# Nanobody replacements against acyl carrier protein phosphodiesterase

The target is acyl carrier protein phosphodiesterase from Permianibacter.

Target sequence: MNYLAHCCLVPATPEALAGSLLGDVIHGPDLSHLPAEIERAVRLHRFVDRWTDEHPENLAARSLFKPPLRRFAGIIIDMAYDHFLARNFAALEDRNLLAFSAQVYAALHQYQSLAPARGQARLRYIIDTDLLNQYWHWPSVQKALRGIGSRFSRPTPLTTHVDEITPLLPTLDEHFQRFYPALKIEAAKQWHKLGA

Starting nanobody, numbered sequentially along the chain: QVQLVESGGGSVQPGESLRLSCQASGRISSLLAMAWYRQAPGKQRELVARIMNTGATNYGDSAWGRFTISRDNTRNTVYLQMTSLNVEDTAVYYCNGAKINAANPNYLDQYWGRGTQVTVSS

Predicted complex (target, then binder):
Amino acid sequence: MNYLAHCCLVPATPEALAGSLLGDVIHGPDLSHLPAEIERAVRLHRFVDRWTDEHPENLAARSLFKPPLRRFAGIIIDMAYDHFLARNFAALEDRNLLAFSAQVYAALHQYQSLAPARGQARLRYIIDTDLLNQYWHWPSVQKALRGIGSRFSRPTPLTTHVDEITPLLPTLDEHFQRFYPALKIEAAKQWHKLGA
Amino acid sequence: QVQLVESGGGSVQPGESLRLSCQASGRISSLLAMAWYRQAPGKQRELVARIMNTGATNYGDSAWGRFTISRDNTRNTVYLQMTSLNVEDTAVYYCNGAKINAANPNYLDQYWGRGTQVTVSS
């Protein structure tokens, strides 16, 4: 899952919201330096990514991609799912996306110093560009995918084949609509387990 | 209460430019966001552009590359600069302001202007 989905799977406390994104920038097994609820949210983030990658719906969604995009199916699905979540946020989350993103950014401001310097730059980028709201528009997701692709020294499908994803969106959305409710249930169970 | 008044609408020919203004009765720096929406006859209201209190902007697909949202906090005014207008841009344009609901931070209070007509025709 990508940034928006991770934020939605934790309680709306500053520590849990910050920890849900710190999971992208804090690596390794030693989390003893983190406040308890932030550590709990980082551990949930890692569980969510593993559970998502192994889930039958997402294995099926990956099979929609042919070479040359197939190698990037995971990244594409993660970002497409944030797009579908943003587009359906009121229905799926019973809250306003702008109001929610403001809570996330306030939490990141408070706790971003827990990340290494490179991680802090990524978190500032999320805040400064209002990234959680940008994914409502599919062209913004395509731009982000091209940006990831341009980091490679050689041409990649993420810079040259991004428009080929658009016809797949209706089918990917069907996978998302079945997957996301199951993920919310499982993440809630795991959250409680991590606090015991 | 925030009151919003749009101005600058009118009739133009395809390819021309137009600048919309939205004057607010309160300080716009206290709002989470200001935005322009539009509604053409028979269509749903759609986002044209949004500017956040941080200065971050977001554009709808119809506005991408042609329109620019900006604000002047001193004048309590938000602008929409529209260029390369075409017939499909004909609509009523609405100013919108939003702030976090005081009783429930999961929701927004939204404020709407009455709208200004933009007509693009040859």

Every structure and every effect on binding described here is a computed prediction, not a measurement.

## Trial 1: N106D + Y107F

Q: What does N106D + Y107F do in the nanobody's CDR3 loop?

A: The pair performs about as well in silico as the starting sequence, which remains the working design. Like the asparagine, Asp106 rests against target Arg95 and forms a backbone hydrogen bond with Asn96, and it adds a hydrogen bond to Gln103. Phe107, like the tyrosine, only skims the target. Nanobody Asn58 gains a hydrogen bond to target Gln134, but the additions bring no clear benefit.

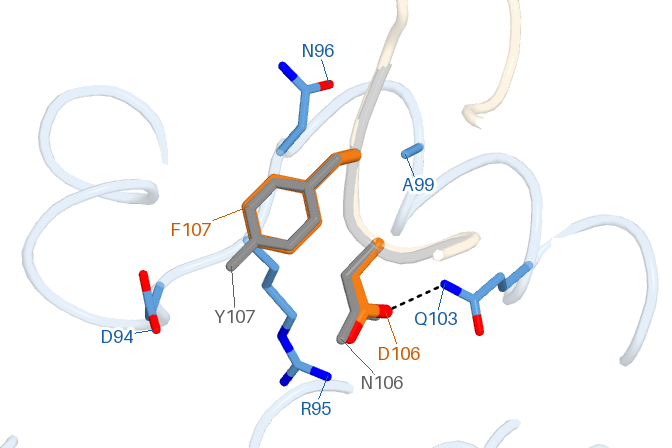
N106D + Y107F beside target Asp94, Arg95, Asn96, Ala99 and Gln103, with old side chains gray, new ones orange and target residues blue. The close-ups each come from a single predicted structure, whose polar contacts are dashed; a bond that most other predictions lack is treated as absent in the text.

## Trial 2: I100F

Q: How does I100F, also in CDR3, fare?

A: It underperforms in silico and is dropped. Ile100 sits against target Ala99, while the phenylalanine reaches both Ala99 and Ala102. The wider contact does not explain the decline, though a rigid ring may fit poorly against this helix.

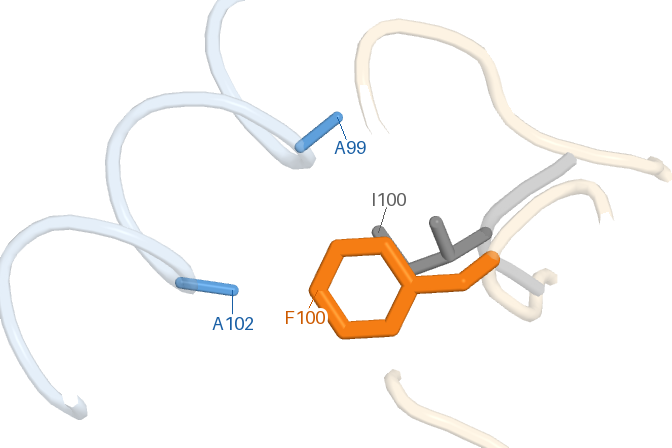
I100F with target Ala99 and Ala102.

## Trial 3: R50V

Q: What follows from R50V in CDR2?

A: The variant underperforms badly in silico and is discarded. Arg50 lies against target Leu98, whereas with valine no reliable binding arrangement is predicted. Arginine's long side chain may cover the leucine in a way that a short, branched one cannot.

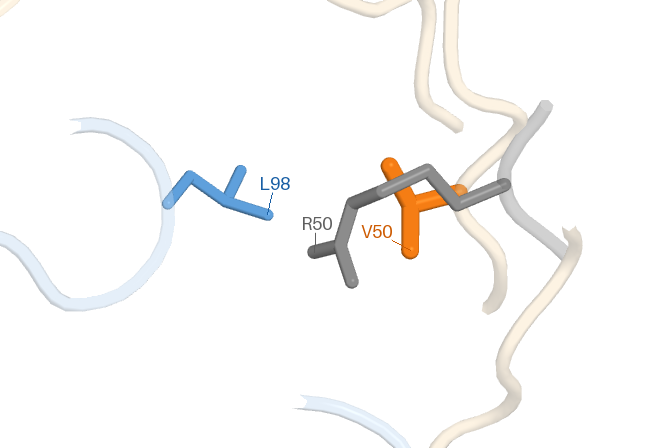
R50V with target Leu98.

## Trial 4: N58Q

Q: What is the effect of lengthening a CDR2 side chain with N58Q?

A: It is level with the working design in silico, so Asn58 stays. Glutamine preserves the asparagine's hydrogen bond to the backbone of target Asn133 and also nestles against Asn133 and Trp136. The longer amide seems tolerated, but its extra reach brings no evident advantage.

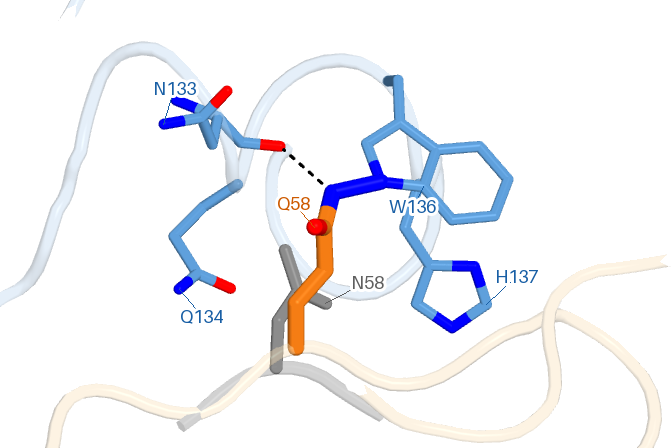
N58Q among target Asn133, Gln134, Trp136 and His137.

## Trial 5: N58S + P105D

Q: How does N58S + P105D, spanning CDR2 and CDR3, compare?

A: It underperforms by a wide margin in silico, and neither replacement is kept. In the working design, Asn58 hydrogen-bonds to the backbone of target Asn133, and the backbone of Pro105 to target Gln103. The variant cannot be placed on the target with confidence. Serine's shorter reach or the loss of proline's rigidity could be responsible, and this trial cannot separate them.

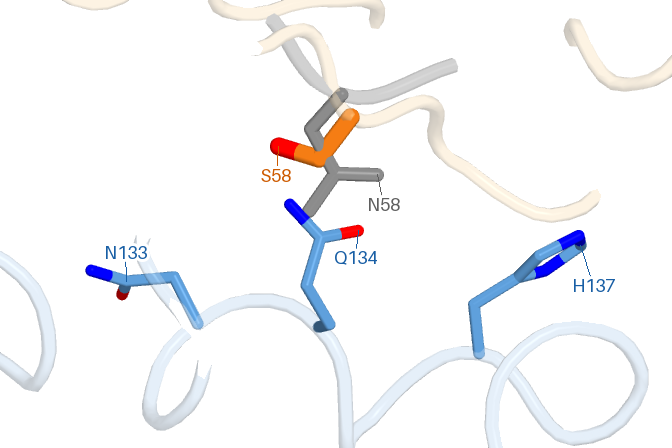
N58S with target Asn133, Gln134 and His137.

## Trial 6: L108Y

Q: What happens with L108Y in CDR3?

A: Tyrosine heavily underperforms leucine in silico, so Leu108 remains. The leucine fits against target Asn96, Leu98 and Ala99, while the variant yields no dependable model of the complex. A large ring with a polar tip is probably a poor match for this compact, largely nonpolar patch.

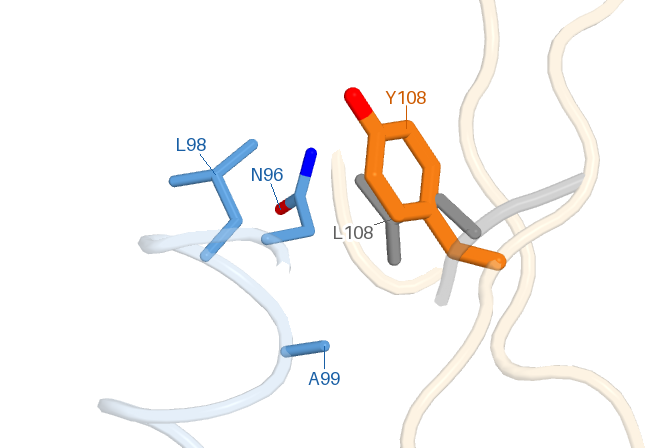
L108Y laid onto the earlier design's pose, with target Asn96, Leu98 and Ala99.

## Trial 7: N58E + L108I

Q: Where does N58E + L108I leave the design?

A: The combination underperforms in silico and is set aside. Glu58 lacks asparagine's hydrogen bond to the target Asn133 backbone and only grazes Asn133, Gln134 and Trp136. Ile108 keeps leucine's contact with target Asn96 but loses Leu98 and Ala99. Nanobody Asp61 newly meets target His137. Either replacement could account for the decline, since both give up contacts.

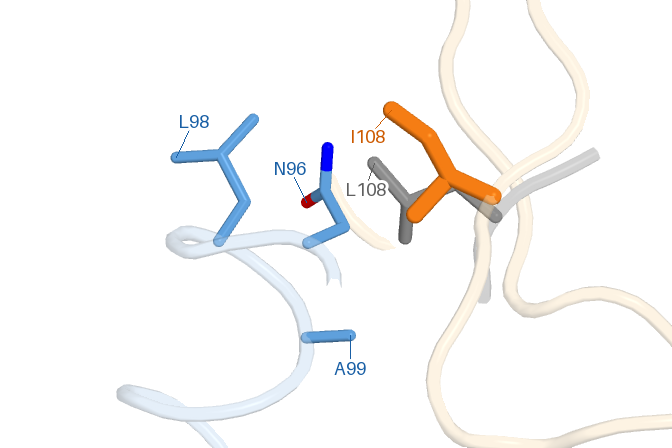
L108I with target Asn96, Leu98 and Ala99.

## Trial 8: Y107R

Q: What comes of placing a positive charge in CDR3 with Y107R?

A: Y107R outperforms the working design in silico and is carried forward. Tyr107 only brushes target Asp94 and Ala99. Arginine forms a salt bridge with Asp94 and a hydrogen bond to its backbone. A long, positively charged side chain suits this acidic loop residue, which probably explains the gain.

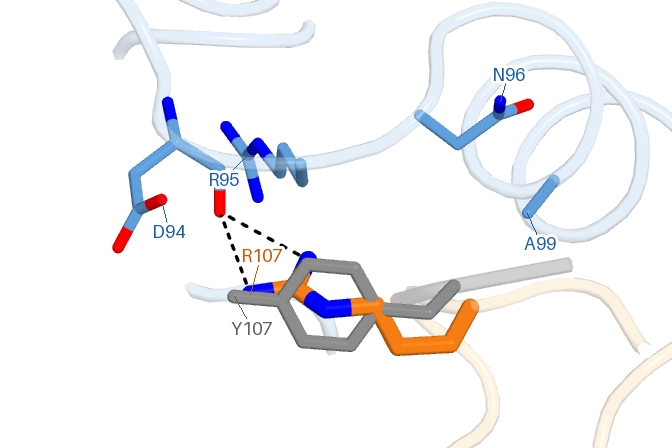
Y107R near target Asp94, Arg95, Asn96 and Ala99.

## Trial 9: N58L

Q: With Arg107 in place, how does N58L fare?

A: It outperforms in silico, and Leu58 joins the working design. In the Arg107 background, Asn58 makes only glancing contact with target Asp130, Asn133 and Gln134. Leucine settles against Gln134 and Trp136, suggesting that a nonpolar side chain suits the surface beside the tryptophan. The gain comes even though Arg107 loses its salt bridge and hydrogen bond to target Asp94 in this model.

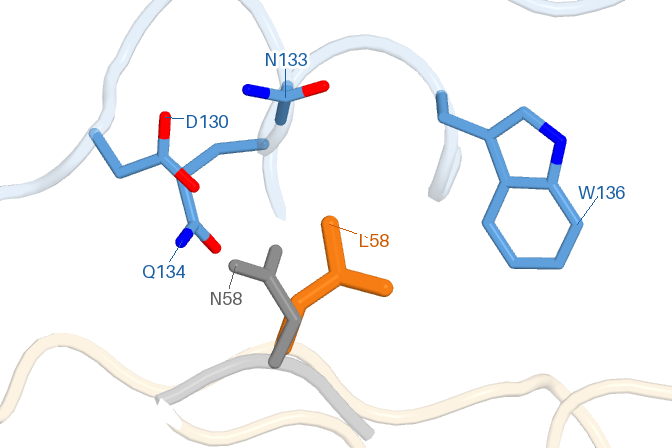
N58L among target Asp130, Asn133, Gln134 and Trp136.

## Trial 10: I100F

Q: What does I100F do in the design carrying Leu58 and Arg107?

A: Here it underperforms severely in silico, and Ile100 is retained. The phenylalanine trades isoleucine's contact with target Ala99 for one with Ala102, and the backbone of nanobody Pro105 loses its hydrogen bond to target Gln103. The ring may push CDR3 out of position, and it is unfavorable in both backgrounds.

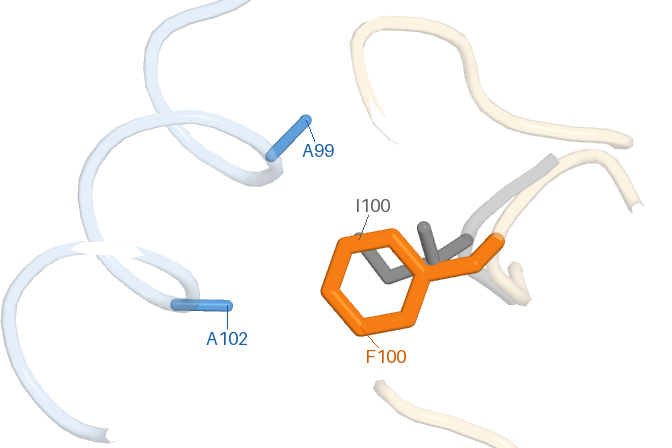
I100F beside target Ala99 and Ala102.

## Trial 11: A33I

Q: What is the result of enlarging a CDR1 residue with A33I?

A: The replacement strongly underperforms in silico and is not adopted. Ala33 hardly reaches target Leu98. Isoleucine does press against it, but nanobody Leu32 and Met52 both lose their contacts with that leucine. The added bulk appears to displace neighbors that already cover it well.

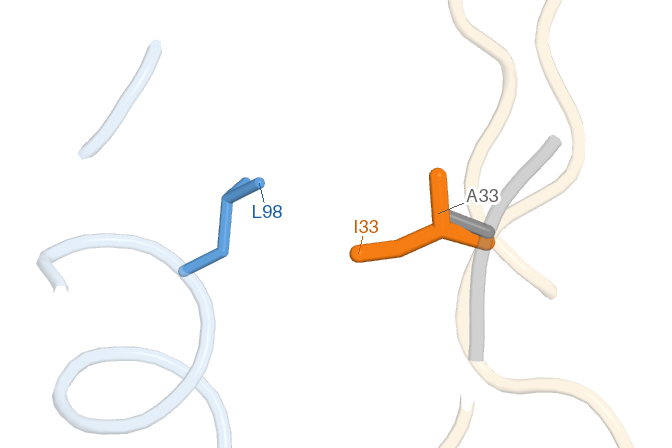
A33I with target Leu98.

## Trial 12: Y59F + L108P

Q: How does Y59F + L108P, in CDR2 and CDR3, turn out?

A: In silico it underperforms by a large margin, leaving the working design unchanged. Tyr59 lightly touches target Trp136 and His137, and Phe59 skims only His137. Pro108 retains leucine's contacts with target Asn96 and Ala99 but misses Leu98. Nanobody Pro105 and Asn106 also lose their hydrogen bonds to target Gln103. Proline may distort CDR3, although its effect is not isolated from that of Y59F.

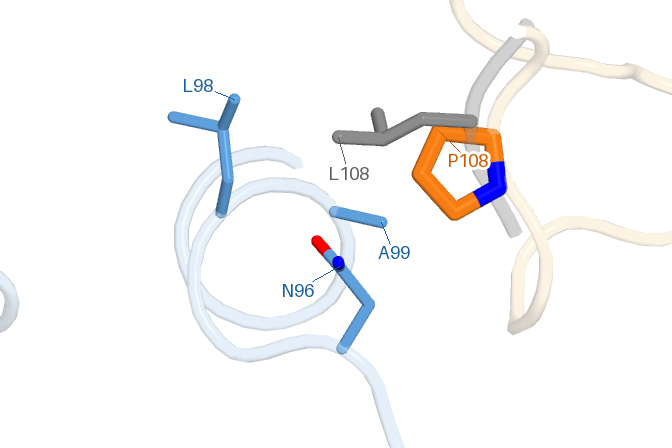
L108P with target Asn96, Leu98 and Ala99.

## Trial 13: L58S

Q: What does a small polar side chain do in L58S?

A: Serine underperforms in silico, so Leu58 stays. Where leucine lies against target Gln134 and Trp136, serine only grazes Gln134. Contacts also vanish between nanobody Trp64 and target Pro139, and between nanobody Ile100 and target Ala99. Serine is probably too small to fill the space beside Trp136.

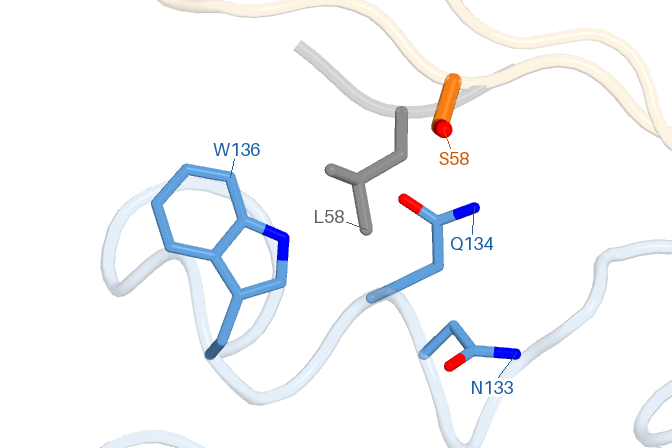
L58S with target Asn133, Gln134 and Trp136.

## Trial 14: L58V

Q: How does the nonpolar replacement L58V compare?

A: It underperforms sharply in silico and is rejected. Valine holds on to target Gln134 but loses Trp136, while nanobody Ala56 picks up a contact with target Asp130. Nonpolar character alone seems insufficient without leucine's reach and shape. The contacts do not explain why valine costs more than serine.

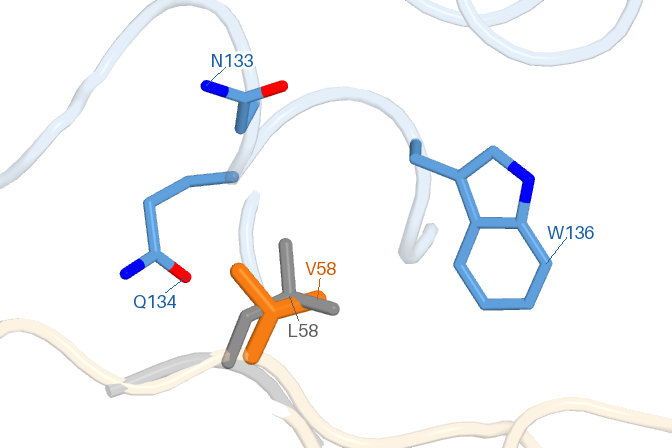
L58V with target Asn133, Gln134 and Trp136.

## Trial 15: R50N + M52N

Q: What happens when R50N + M52N puts two asparagines in CDR2?

A: The pair greatly underperforms in silico and is not kept. Both asparagines still touch target Leu98, and Asn50 adds a hydrogen bond to Asn96, but Asn52 lacks methionine's contact with Asp130.

The nanobody also shifts on the target. Its Leu32 moves from target Leu98 and Ala102 to Ala99, its Ala33 meets Leu98 and Ala99, and its Ala56 leaves Thr129. The shorter side chains may fail to support the earlier arrangement, though neither can be blamed individually.

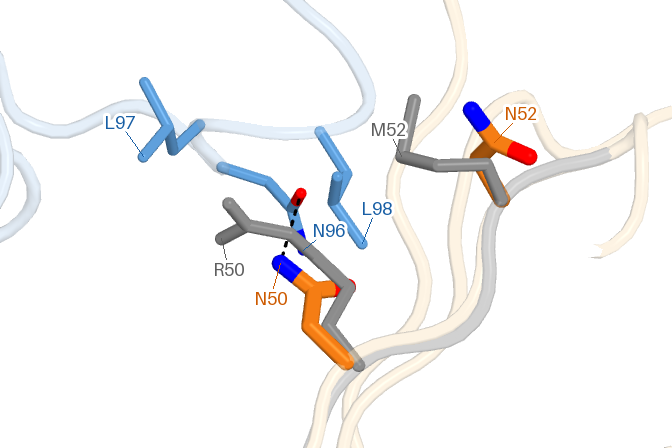
R50N + M52N with target Asn96, Leu97 and Leu98, the old nanobody laid onto the new pose.

## Trial 16: L58Y + I100A

Q: What is the outcome of L58Y + I100A, which enlarges one side chain and shrinks another?

A: This variant underperforms drastically in silico, and both replacements are dropped. Tyr58 keeps leucine's contact with target Gln134 but not Trp136. Ala100 gives up target Ala99 and finds no stable partner.

Nanobody Ala56 gains target Asp130, but Leu32, Thr57 and Trp64 lose their respective interactions with target Leu98, Gln134 and His137. An oversized residue at 58, an undersized one at 100, or both could be unsettling the interface.

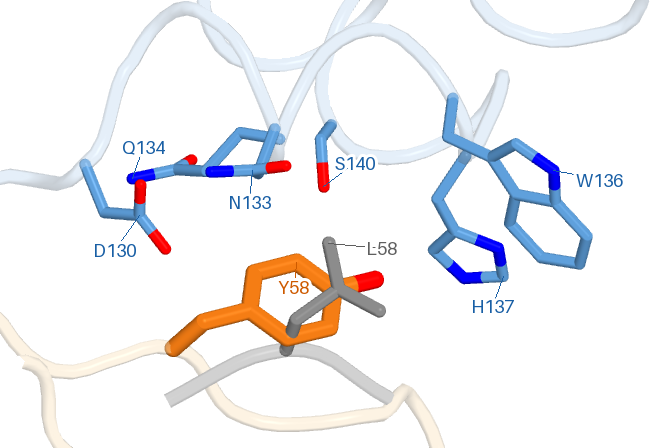
L58Y among target Asp130, Asn133, Gln134, Trp136, His137 and Ser140.

## Trial 17: M52H + I100V

Q: How does M52H + I100V, in CDR2 and CDR3, perform?

A: It outperforms the working design in silico, and both replacements are adopted. Met52 touches target Leu98 and Asp130, whereas His52 rests only against Asp130. Val100 just brushes target Ala99 and Ala102, a looser contact than isoleucine's with Ala99. Meanwhile, nanobody Arg107 regains its salt bridge with target Asp94 and its hydrogen bond to that residue's backbone.

Histidine may suit the acidic neighbor, and valine may let CDR3 settle. Neither is tested alone, so the credit belongs to the pair.

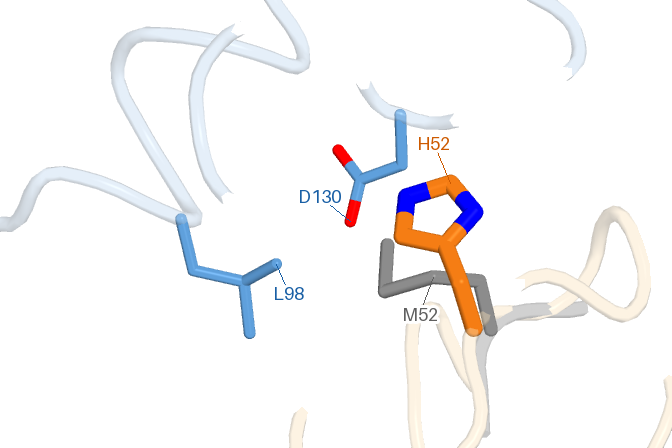
M52H with target Leu98 and Asp130.

## The final design

The best design overall carries M52H + N58L + I100V + Y107R. It far outperforms the starting nanobody in silico, and its interface is predicted with confidence.

Final sequence: QVQLVESGGGSVQPGESLRLSCQASGRISSLLAMAWYRQAPGKQRELVARIHNTGATLYGDSAWGRFTISRDNTRNTVYLQMTSLNVEDTAVYYCNGAKVNAANPNRLDQYWGRGTQVTVSS

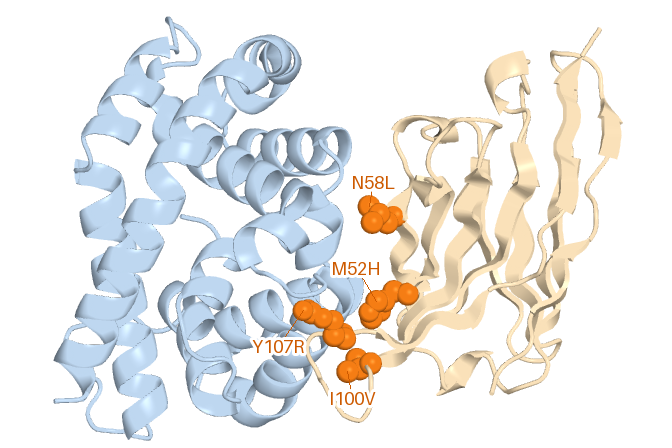
The whole final complex, with the target pale blue, the nanobody pale orange and side chains that differ from the start as orange spheres.

## What this target wants from a binder

The predictions favor close coverage of target Leu98, supplied by nanobody Leu32, Arg50 and Leu108. Position 50 appears to need a long side chain, and 108 the shape of leucine. Position 33 does better small, leaving its neighbors room.

Along the adjoining target loop, they favor a positively charged arginine at nanobody position 107, facing Asp94. Nanobody Asn106 lies against target Arg95 and pairs with the backbone of Asn96, and both it and Pro105 hydrogen-bond to target Gln103. A modest aliphatic residue suits nanobody position 100, with valine favored in combination with His52, which sits against target Asp130.

Beside target Gln134 and Trp136, leucine is the preferred residue among those tried at nanobody position 58. Around it, nanobody Thr54 hydrogen-bonds to the backbone of target Asp128, Ala56 meets Thr129, and the Thr57 backbone bonds to Gln134. Framework Trp64 rests against target His137 and Pro139. These supporting positions are not varied, so their preferences remain open.

The predictions argue against phenylalanine at nanobody position 100, tyrosine at 108, isoleucine at 33, valine at 50, and serine or valine at 58. They also discourage adding a contact that displaces established ones around target Leu98 or Gln103.